User: The target is the copper chaperone CopZ from Bacillaceae: MELTLEVNGMSCEKCRESVKDALQTLEGVHGVEVLLESGKVHIAYDEAYVSKGLMKEAVRAQGYEAVG

The starting antibody Fv, numbered sequentially along each chain, is: VH: QVQLVQSGAEVKKPGSSVKVSCKASGGSISRFALSWVRQAPGQGLEWMGWINAGLDTTNYAQKFQGRVIITADESSNTAYMELNSLKSEDTAVYYCAKHELRDRATGQKLGPRAFAIWGQGTMVTVSS VL: DIVLTQTPLSLPVSLGDQASISCRSSQSLVDFFGNTGLHWYLQKPGQSPKLLIYKASNRFSGVPDRFSGSGSGTDFTLKISRVEAEDLGVYFCSQAIQSSSVTFGAGTKLELK

Folding the sequences together gives this model.
Amino acid sequence: MELTLEVNGMSCEKCRESVKDALQTLEGVHGVEVLLESGKVHIAYDEAYVSKGLMKEAVRAQGYEAVG
Amino acid sequence: QVQLVQSGAEVKKPGSSVKVSCKASGGSISRFALSWVRQAPGQGLEWMGWINAGLDTTNYAQKFQGRVIITADESSNTAYMELNSLKSEDTAVYYCAKHELRDRATGQKLGPRAFAIWGQGTMVTVSS
Amino acid sequence: DIVLTQTPLSLPVSLGDQASISCRSSQSLVDFFGNTGLHWYLQKPGQSPKLLIYKASNRFSGVPDRFSGSGSGTDFTLKISRVEAEDLGVYFCSQAIQSSSVTFGAGTKLELK
């Protein structure tokens, strides 16, 4: 599965890394790319182990809005 | 290490239902995803669906949508596959299989829906 | 749905031969990050399938090094460098890239001449 989230409020390199790390910690996430200029986060994941909701919550726990 | 032990062989009449069990040991059924796969005599493998009891999610192959129900009982650490409206074409060995996330020896991720641990299979014969 | 086509359907060999089994996918099995959702299984007579190769080329724990997998995109190959009697049985490829589904190839029976 592939998912693209729009993540608002992510404006710094540290912010980008915290979002990437939080998503990569989820079991079933296979890849994360943060597109800094657009605020988009592209995710490859296994639907049997992780949900869209869990991924959004992981981003929100870092202090950002997540839409997608 | 997780082990999967399935219920015994069954003989059923057309139009009836069957419920096959898959009991896990060595790990909680709520901690992993589990698929059901069948194999008609002399034929290939056919995926039926998966369940993740910990996420409360299921998915069914389109061919079986409306006839298959996959459930889990955490208190008995057992998954179930129920197939309704049985036909002679449903005669098969039914397997449960765990979705393995990592190769324990190397730590490498296996990718989605890699089935490393299988039950022994349950023969279901549908005959009039 | 993704279709997996295995060739040959039957592969007669002598012990010690090299064997090569093909799996062709109707769609690419590689995701954006380069991960390949293709696995190989062996089913010996009377047994459950066993995982051999995951993600096209990685041997699962306990699988002998005479087994190797290769391929990219839509074309995949499983090779056995020197067939032993314990290698006889039916080989299946599977795809696991399409949304939550699994598709298996029809199988290749490795058997003695």

Model: Every structure and outcome here is computed, and none is measured.

User: What happens with heavy Leu101 to Phe and light Ser99 to Leu?

Model: The pair brings a large predicted loss. Leu101 in CDR-H3 rests against target Glu27 and Tyr49, and Ser99 in CDR-L3 against target Met1. The variant cannot be placed reliably. Either larger side chain might crowd the interface.

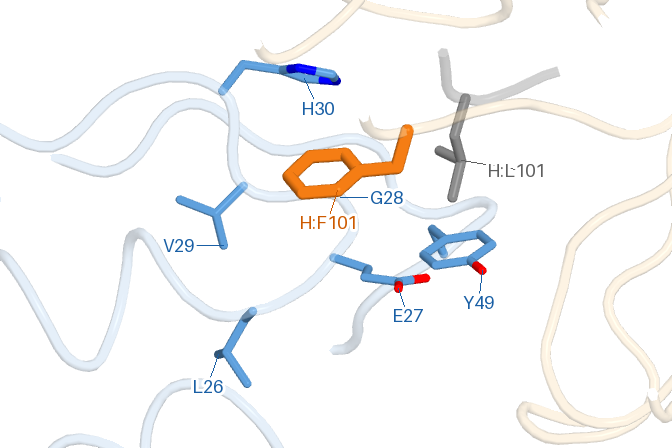
Heavy Leu101 to Phe near target Glu27 and Tyr49, with the old side chain gray, the new one orange and target residues blue. Throughout, dashed lines are the polar contacts of just the one model drawn; a bond that most other predictions lack is treated as absent in the text.

User: And heavy Pro112 to Leu?

Model: That is less likely to bind, by the model. This CDR-H3 proline lies against target His30 and Asp46, and with leucine the binding geometry becomes uncertain. The rigid ring may help shape the loop.

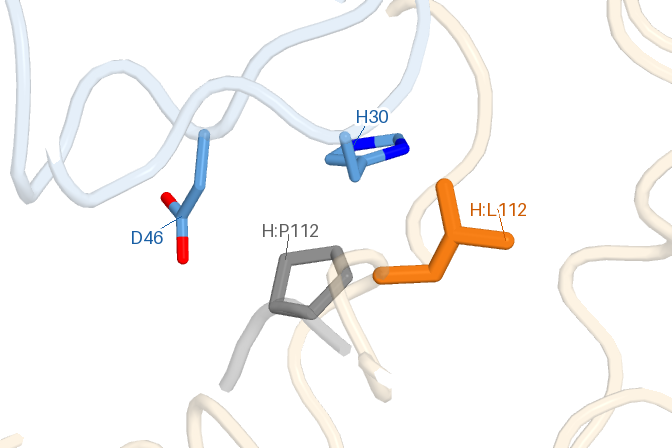
Heavy Pro112 to Leu beside target His30 and Asp46.

User: What about heavy Phe32 to Leu, in CDR-H1?

Model: It is computed to be unfavorable. Phenylalanine sits against target Tyr49, which leucine only grazes, suggesting that this tyrosine prefers a broad aromatic partner here.

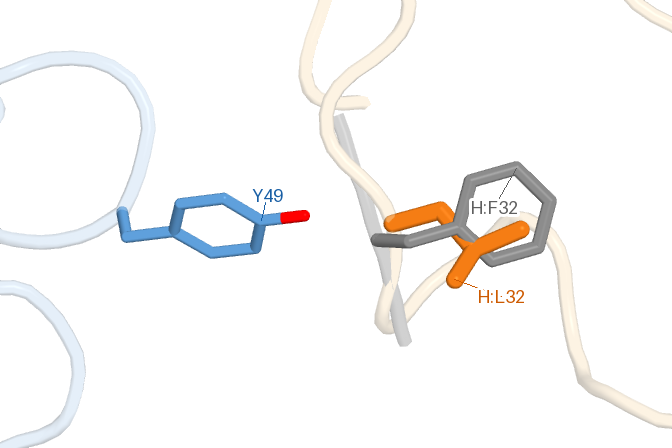
Heavy Phe32 to Leu beside target Tyr49.

User: Suppose heavy Arg102 goes to Lys and light Asp31 to His.

Model: The result is a predicted loss. Neither residue at heavy 102 in CDR-H3 holds a lasting target contact, and both at light 31 in CDR-L1 just brush target Glu2 and Ala44. The contacts don't explain the drop.

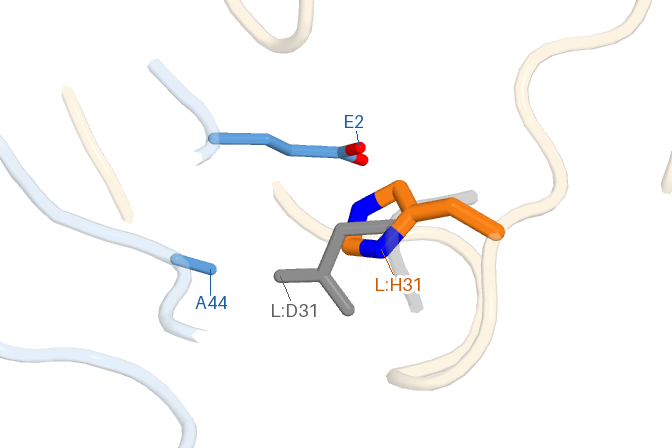
Light Asp31 to His near target Glu2 and Ala44, with the old binder laid onto the new pose.

User: How does light Phe32 to Tyr fare?

Model: It gives a predicted gain and becomes the current lead. This CDR-L1 residue keeps its backbone hydrogen bond to target Glu2 and its packing on the strand residues Glu33 and His42. The added hydroxyl can donate to a carboxylate, and a new hydrogen bond to Glu33 probably explains the gain. Elsewhere, light Ser100 meets target Glu47, while light Ser99 leaves Met1.

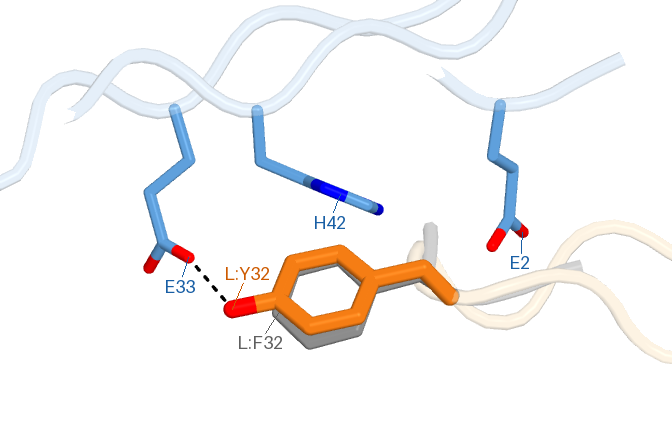
Light Phe32 to Tyr with target Glu2, Glu33 and His42.

User: What if heavy Leu101 goes to Gly, with light Tyr32 to Phe, Ile97 to Pro and Gln98 to His?

Model: This variant is far less likely to bind, by the model, and no dependable complex emerges. It removes the leucine that meets target Glu27 and Tyr49 and the hydroxyl that bonds to Glu33. Light 97 and 98 had no regular target contacts, though proline could distort CDR-L3. No single mutation can be blamed.

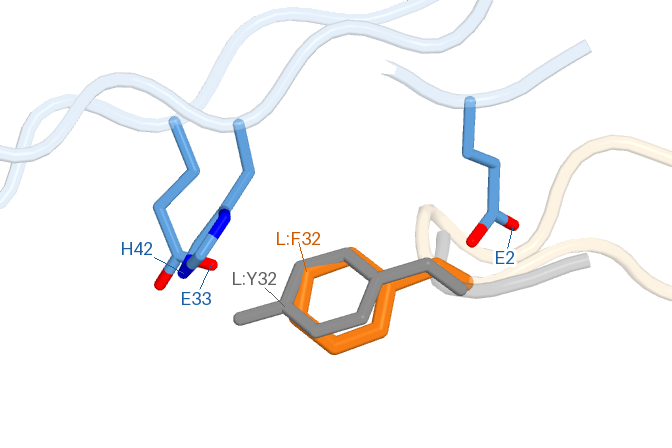
Light Tyr32 to Phe near target Glu2, Glu33 and His42.

User: And heavy Arg113 to Tyr with light Ala96 to Gly?

Model: Together they are computed to be favorable, and both enter the current lead. In CDR-H3, arginine's salt bridge to target Asp46 gives way to a tyrosine that lies against Met1 and Glu47 and hydrogen-bonds to Glu47. Gly96 in CDR-L3 skims Met1, which alanine did not steadily reach, and may make room.

Heavy Pro112 also gains Met1, heavy Lys109 gains His30, and light Ser99 bonds to Glu47 as Ser100 loses its packing there. The two mutations' shares cannot be separated.

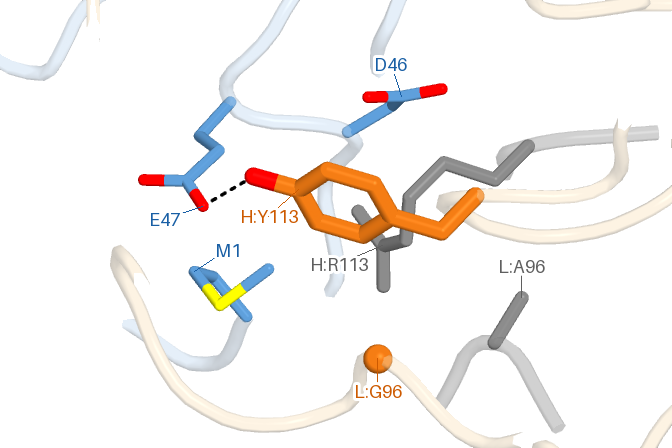
Heavy Arg113 to Tyr and light Ala96 to Gly around target Met1, Asp46 and Glu47.

User: What about heavy Asn52 to Trp and Leu55 to Ile, plus light Asp31 to Tyr and Tyr32 to Asp?

Model: A large predicted loss follows, with no trustworthy binding arrangement. In CDR-H2, Asn52 had bonded to the backbone of target Ala48, and Leu55 had rested on Tyr49. Light Asp31 had sat near the like charge of Glu2, but the variant puts an acid where Tyr32 met Glu33. Repulsion there and tryptophan's bulk are both plausible causes.

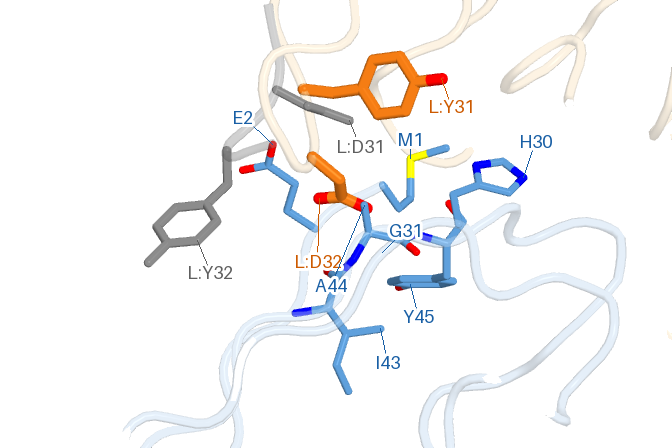
Light Tyr32 to Asp and Asp31 to Tyr near target Met1, Glu2 and Ala44, with the variant laid onto the earlier design's pose.

User: What does heavy Leu101 to Gln do?

Model: Predicted binding is about unchanged, so the current lead stays. Glutamine keeps leucine's contact with target Tyr49 but loses Glu27, and heavy Ala33 slips off Ala48. The position apparently tolerates a polar side chain.

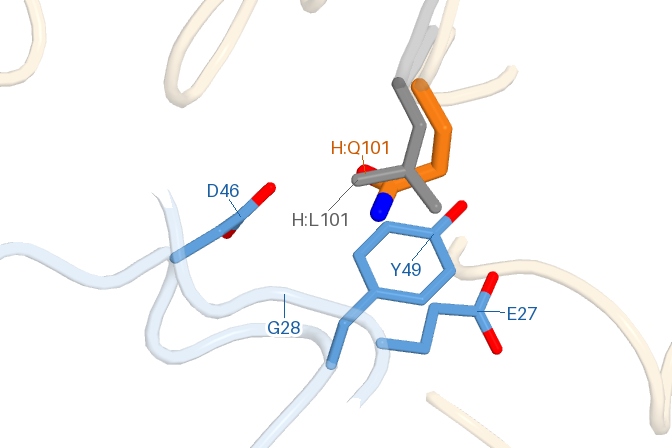
Heavy Leu101 to Gln near target Glu27 and Tyr49.

User: And heavy Leu101 to Gln combined with heavy Lys109 to Arg, light Asp31 to Asn and light Gly37 to Tyr?

Model: This variant is more likely to bind, by the model, and all four mutations join the current lead. Gln101 now hydrogen-bonds to target Glu27 and touches Tyr49. Arg109 in CDR-H3 keeps lysine's bond to the Val29 backbone and its contact with His30. In CDR-L1, Asn31 removes a negative charge beside Glu2, and Tyr37 just reaches His30. Heavy Asn59 loses a bond to Glu47.

Less repulsion may help, although the earlier variant with His31 also dropped that charge and fared worse. Since Gln101 alone was neutral, the gain seems to need at least one of its companions.

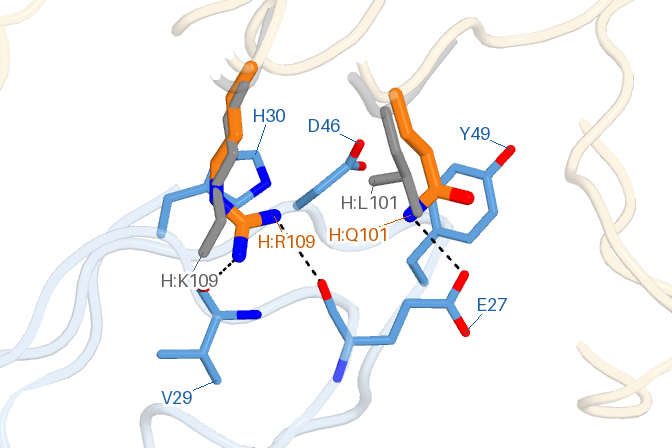
Heavy Leu101 to Gln and Lys109 to Arg with target Glu27, Val29, His30 and Tyr49.

User: How about light Gly96 to Ile?

Model: It is computed to be unfavorable. Glycine's faint contact with target Met1 disappears, and heavy Pro112 shifts from Met1 to His30. The branched side chain may displace CDR-H3.

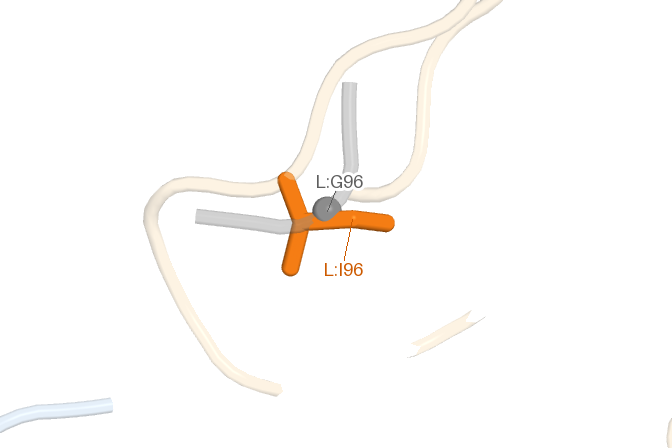
Light Gly96 to Ile, with no target residue close enough to be drawn.

User: What of heavy Ala33 to Ser with light Tyr37 to Ser?

Model: The predicted loss is large. Ser33 in CDR-H1 keeps alanine's backbone bond and packing with target Tyr49, and adds Ala48. Ser37 gives up a slight touch on His30. Farther away, heavy Gln101 loses Glu27 and heavy Pro112 loses Met1. Either mutation may unsettle CDR-H3, as the direct changes look too small to explain the drop.

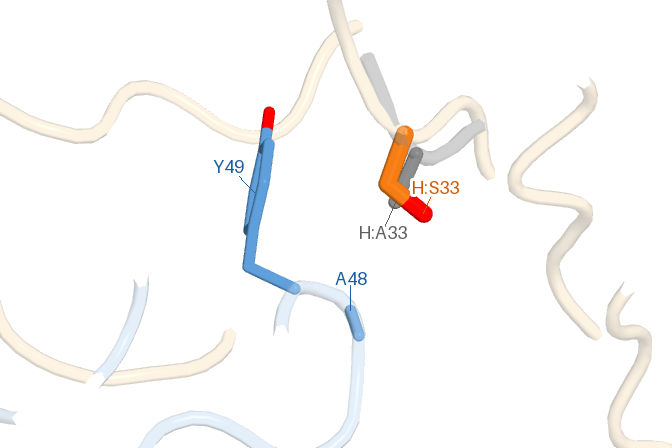
Heavy Ala33 to Ser beside target Ala48 and Tyr49.

User: And heavy Gln101 to Ser?

Model: The model sees little difference, and Gln101 stays. The shorter serine loses target Tyr49 and the hydrogen bond to Glu27, which it now only brushes. That bond therefore seems dispensable.

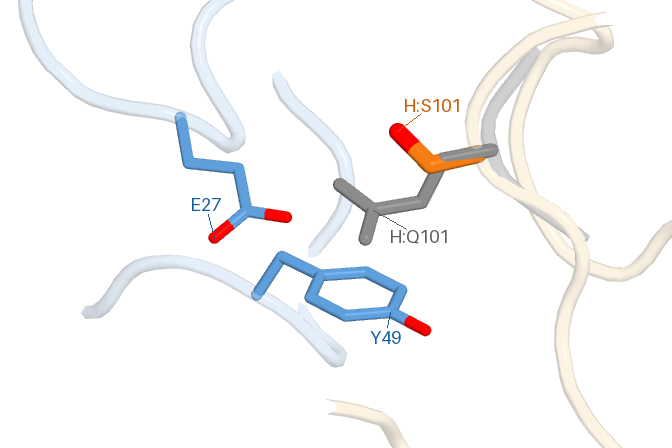
Heavy Gln101 to Ser near target Glu27 and Tyr49.

User: What happens with heavy Gly111 to Leu and Tyr113 to Leu?

Model: Binding becomes much less likely, by the model. Leu111 presses on target His30, which glycine only skimmed, and heavy Pro112 and light Tyr37 also engage it. But Leu113 merely grazes Asp46, giving up tyrosine's hold on Met1 and Glu47. Pro112 leaves Met1 too, while light Ser100 and heavy Gln101 lose their bonds to Glu47 and Glu27. More contact with His30 apparently cannot compensate.

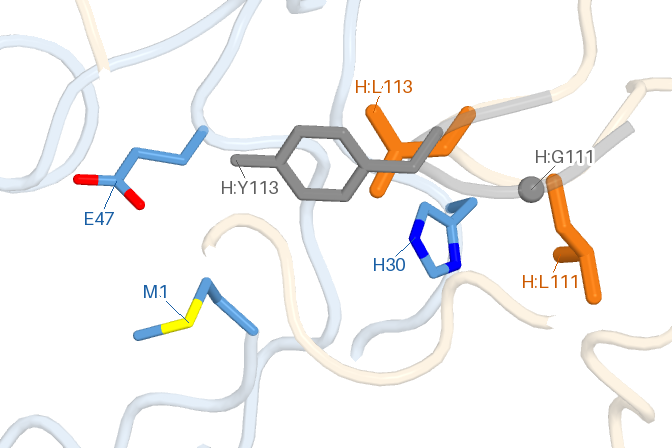
Heavy Tyr113 to Leu and Gly111 to Leu around target Met1, His30 and Glu47.

User: And heavy Pro112 to Tyr and Tyr113 to Phe, with light Tyr32 to His and Gly96 to Ser?

Model: These are computed to be strongly unfavorable. Tyr112 bonds to the backbone of target Met1 and Tyr45 and lies against His30, Tyr45 and Asp46. Phe113, lacking the hydroxyl, trades Met1 and Glu47 for Ala48. Light His32 keeps both hydrogen bonds but stops packing on Glu33, Ser96 loses Met1, and heavy Gln101 no longer rests on Glu27. Losing tyrosine's hold on Glu47 may matter, though no mutation is isolated.

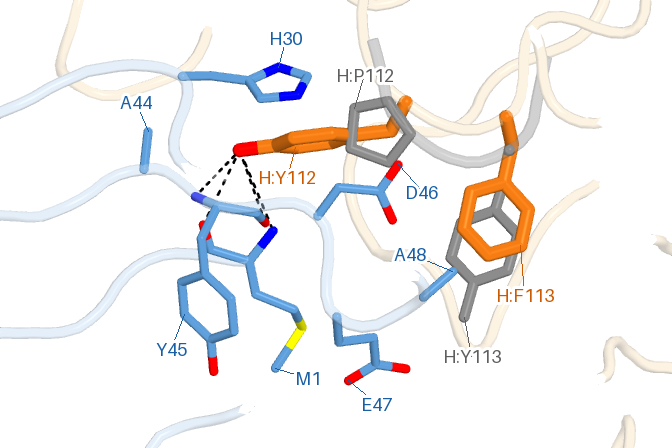
Heavy Pro112 to Tyr and Tyr113 to Phe with target Met1, Tyr45, Asp46, Glu47 and Ala48.

User: Which design is best overall, and what does this target want?

Model: The best carries heavy Gln101, Arg109 and Tyr113 with light Asn31, Tyr32, Tyr37 and Gly96. It has a confidently modelled interface and a large predicted gain over the start: VH: QVQLVQSGAEVKKPGSSVKVSCKASGGSISRFALSWVRQAPGQGLEWMGWINAGLDTTNYAQKFQGRVIITADESSNTAYMELNSLKSEDTAVYYCAKHEQRDRATGQRLGPYAFAIWGQGTMVTVSS VL: DIVLTQTPLSLPVSLGDQASISCRSSQSLVNYFGNTYLHWYLQKPGQSPKLLIYKASNRFSGVPDRFSGSGSGTDFTLKISRVEAEDLGVYFCSQGIQSSSVTFGAGTKLELK

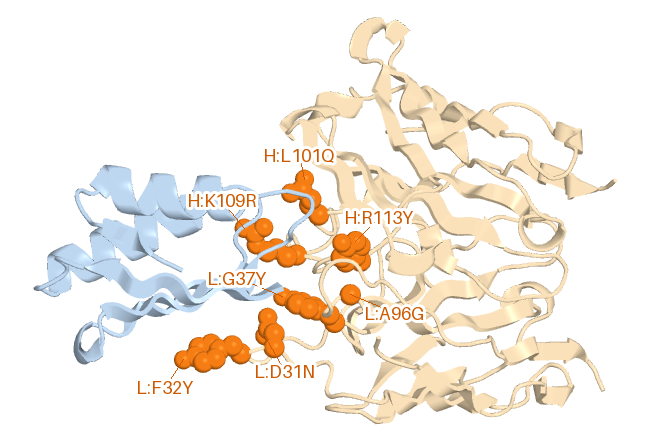
The whole final complex, with the target pale blue, the binder pale orange and side chains that differ from the start as orange spheres.

The predictions favor enclosing the target loop from Glu47 to Tyr49. Heavy Phe32, Ala33, Leu55 and His99 surround Tyr49, with an aromatic ring preferred at 32, while heavy Trp50 and Asn52 hold Ala48. On the target's strands, light Phe33 covers Gly31 to Glu33 and His42 to Ala44. These Trp50, His99 and Phe33 roles rest on contacts alone.

They also favor tyrosines that both pack and hydrogen-bond to glutamates: light 32 at Glu33 and, with less direct evidence, heavy 113 at Glu47 and Met1. Proline suits heavy 112 and glycine light 96. Heavy 101 accepts leucine, glutamine or serine, and heavy 109 reaches the Val29 backbone with either lysine or arginine.

The predictions argue against bulk at light 96, smaller aliphatic replacements for the contacting rings and, more tentatively, acidic side chains facing Glu2 or Glu33.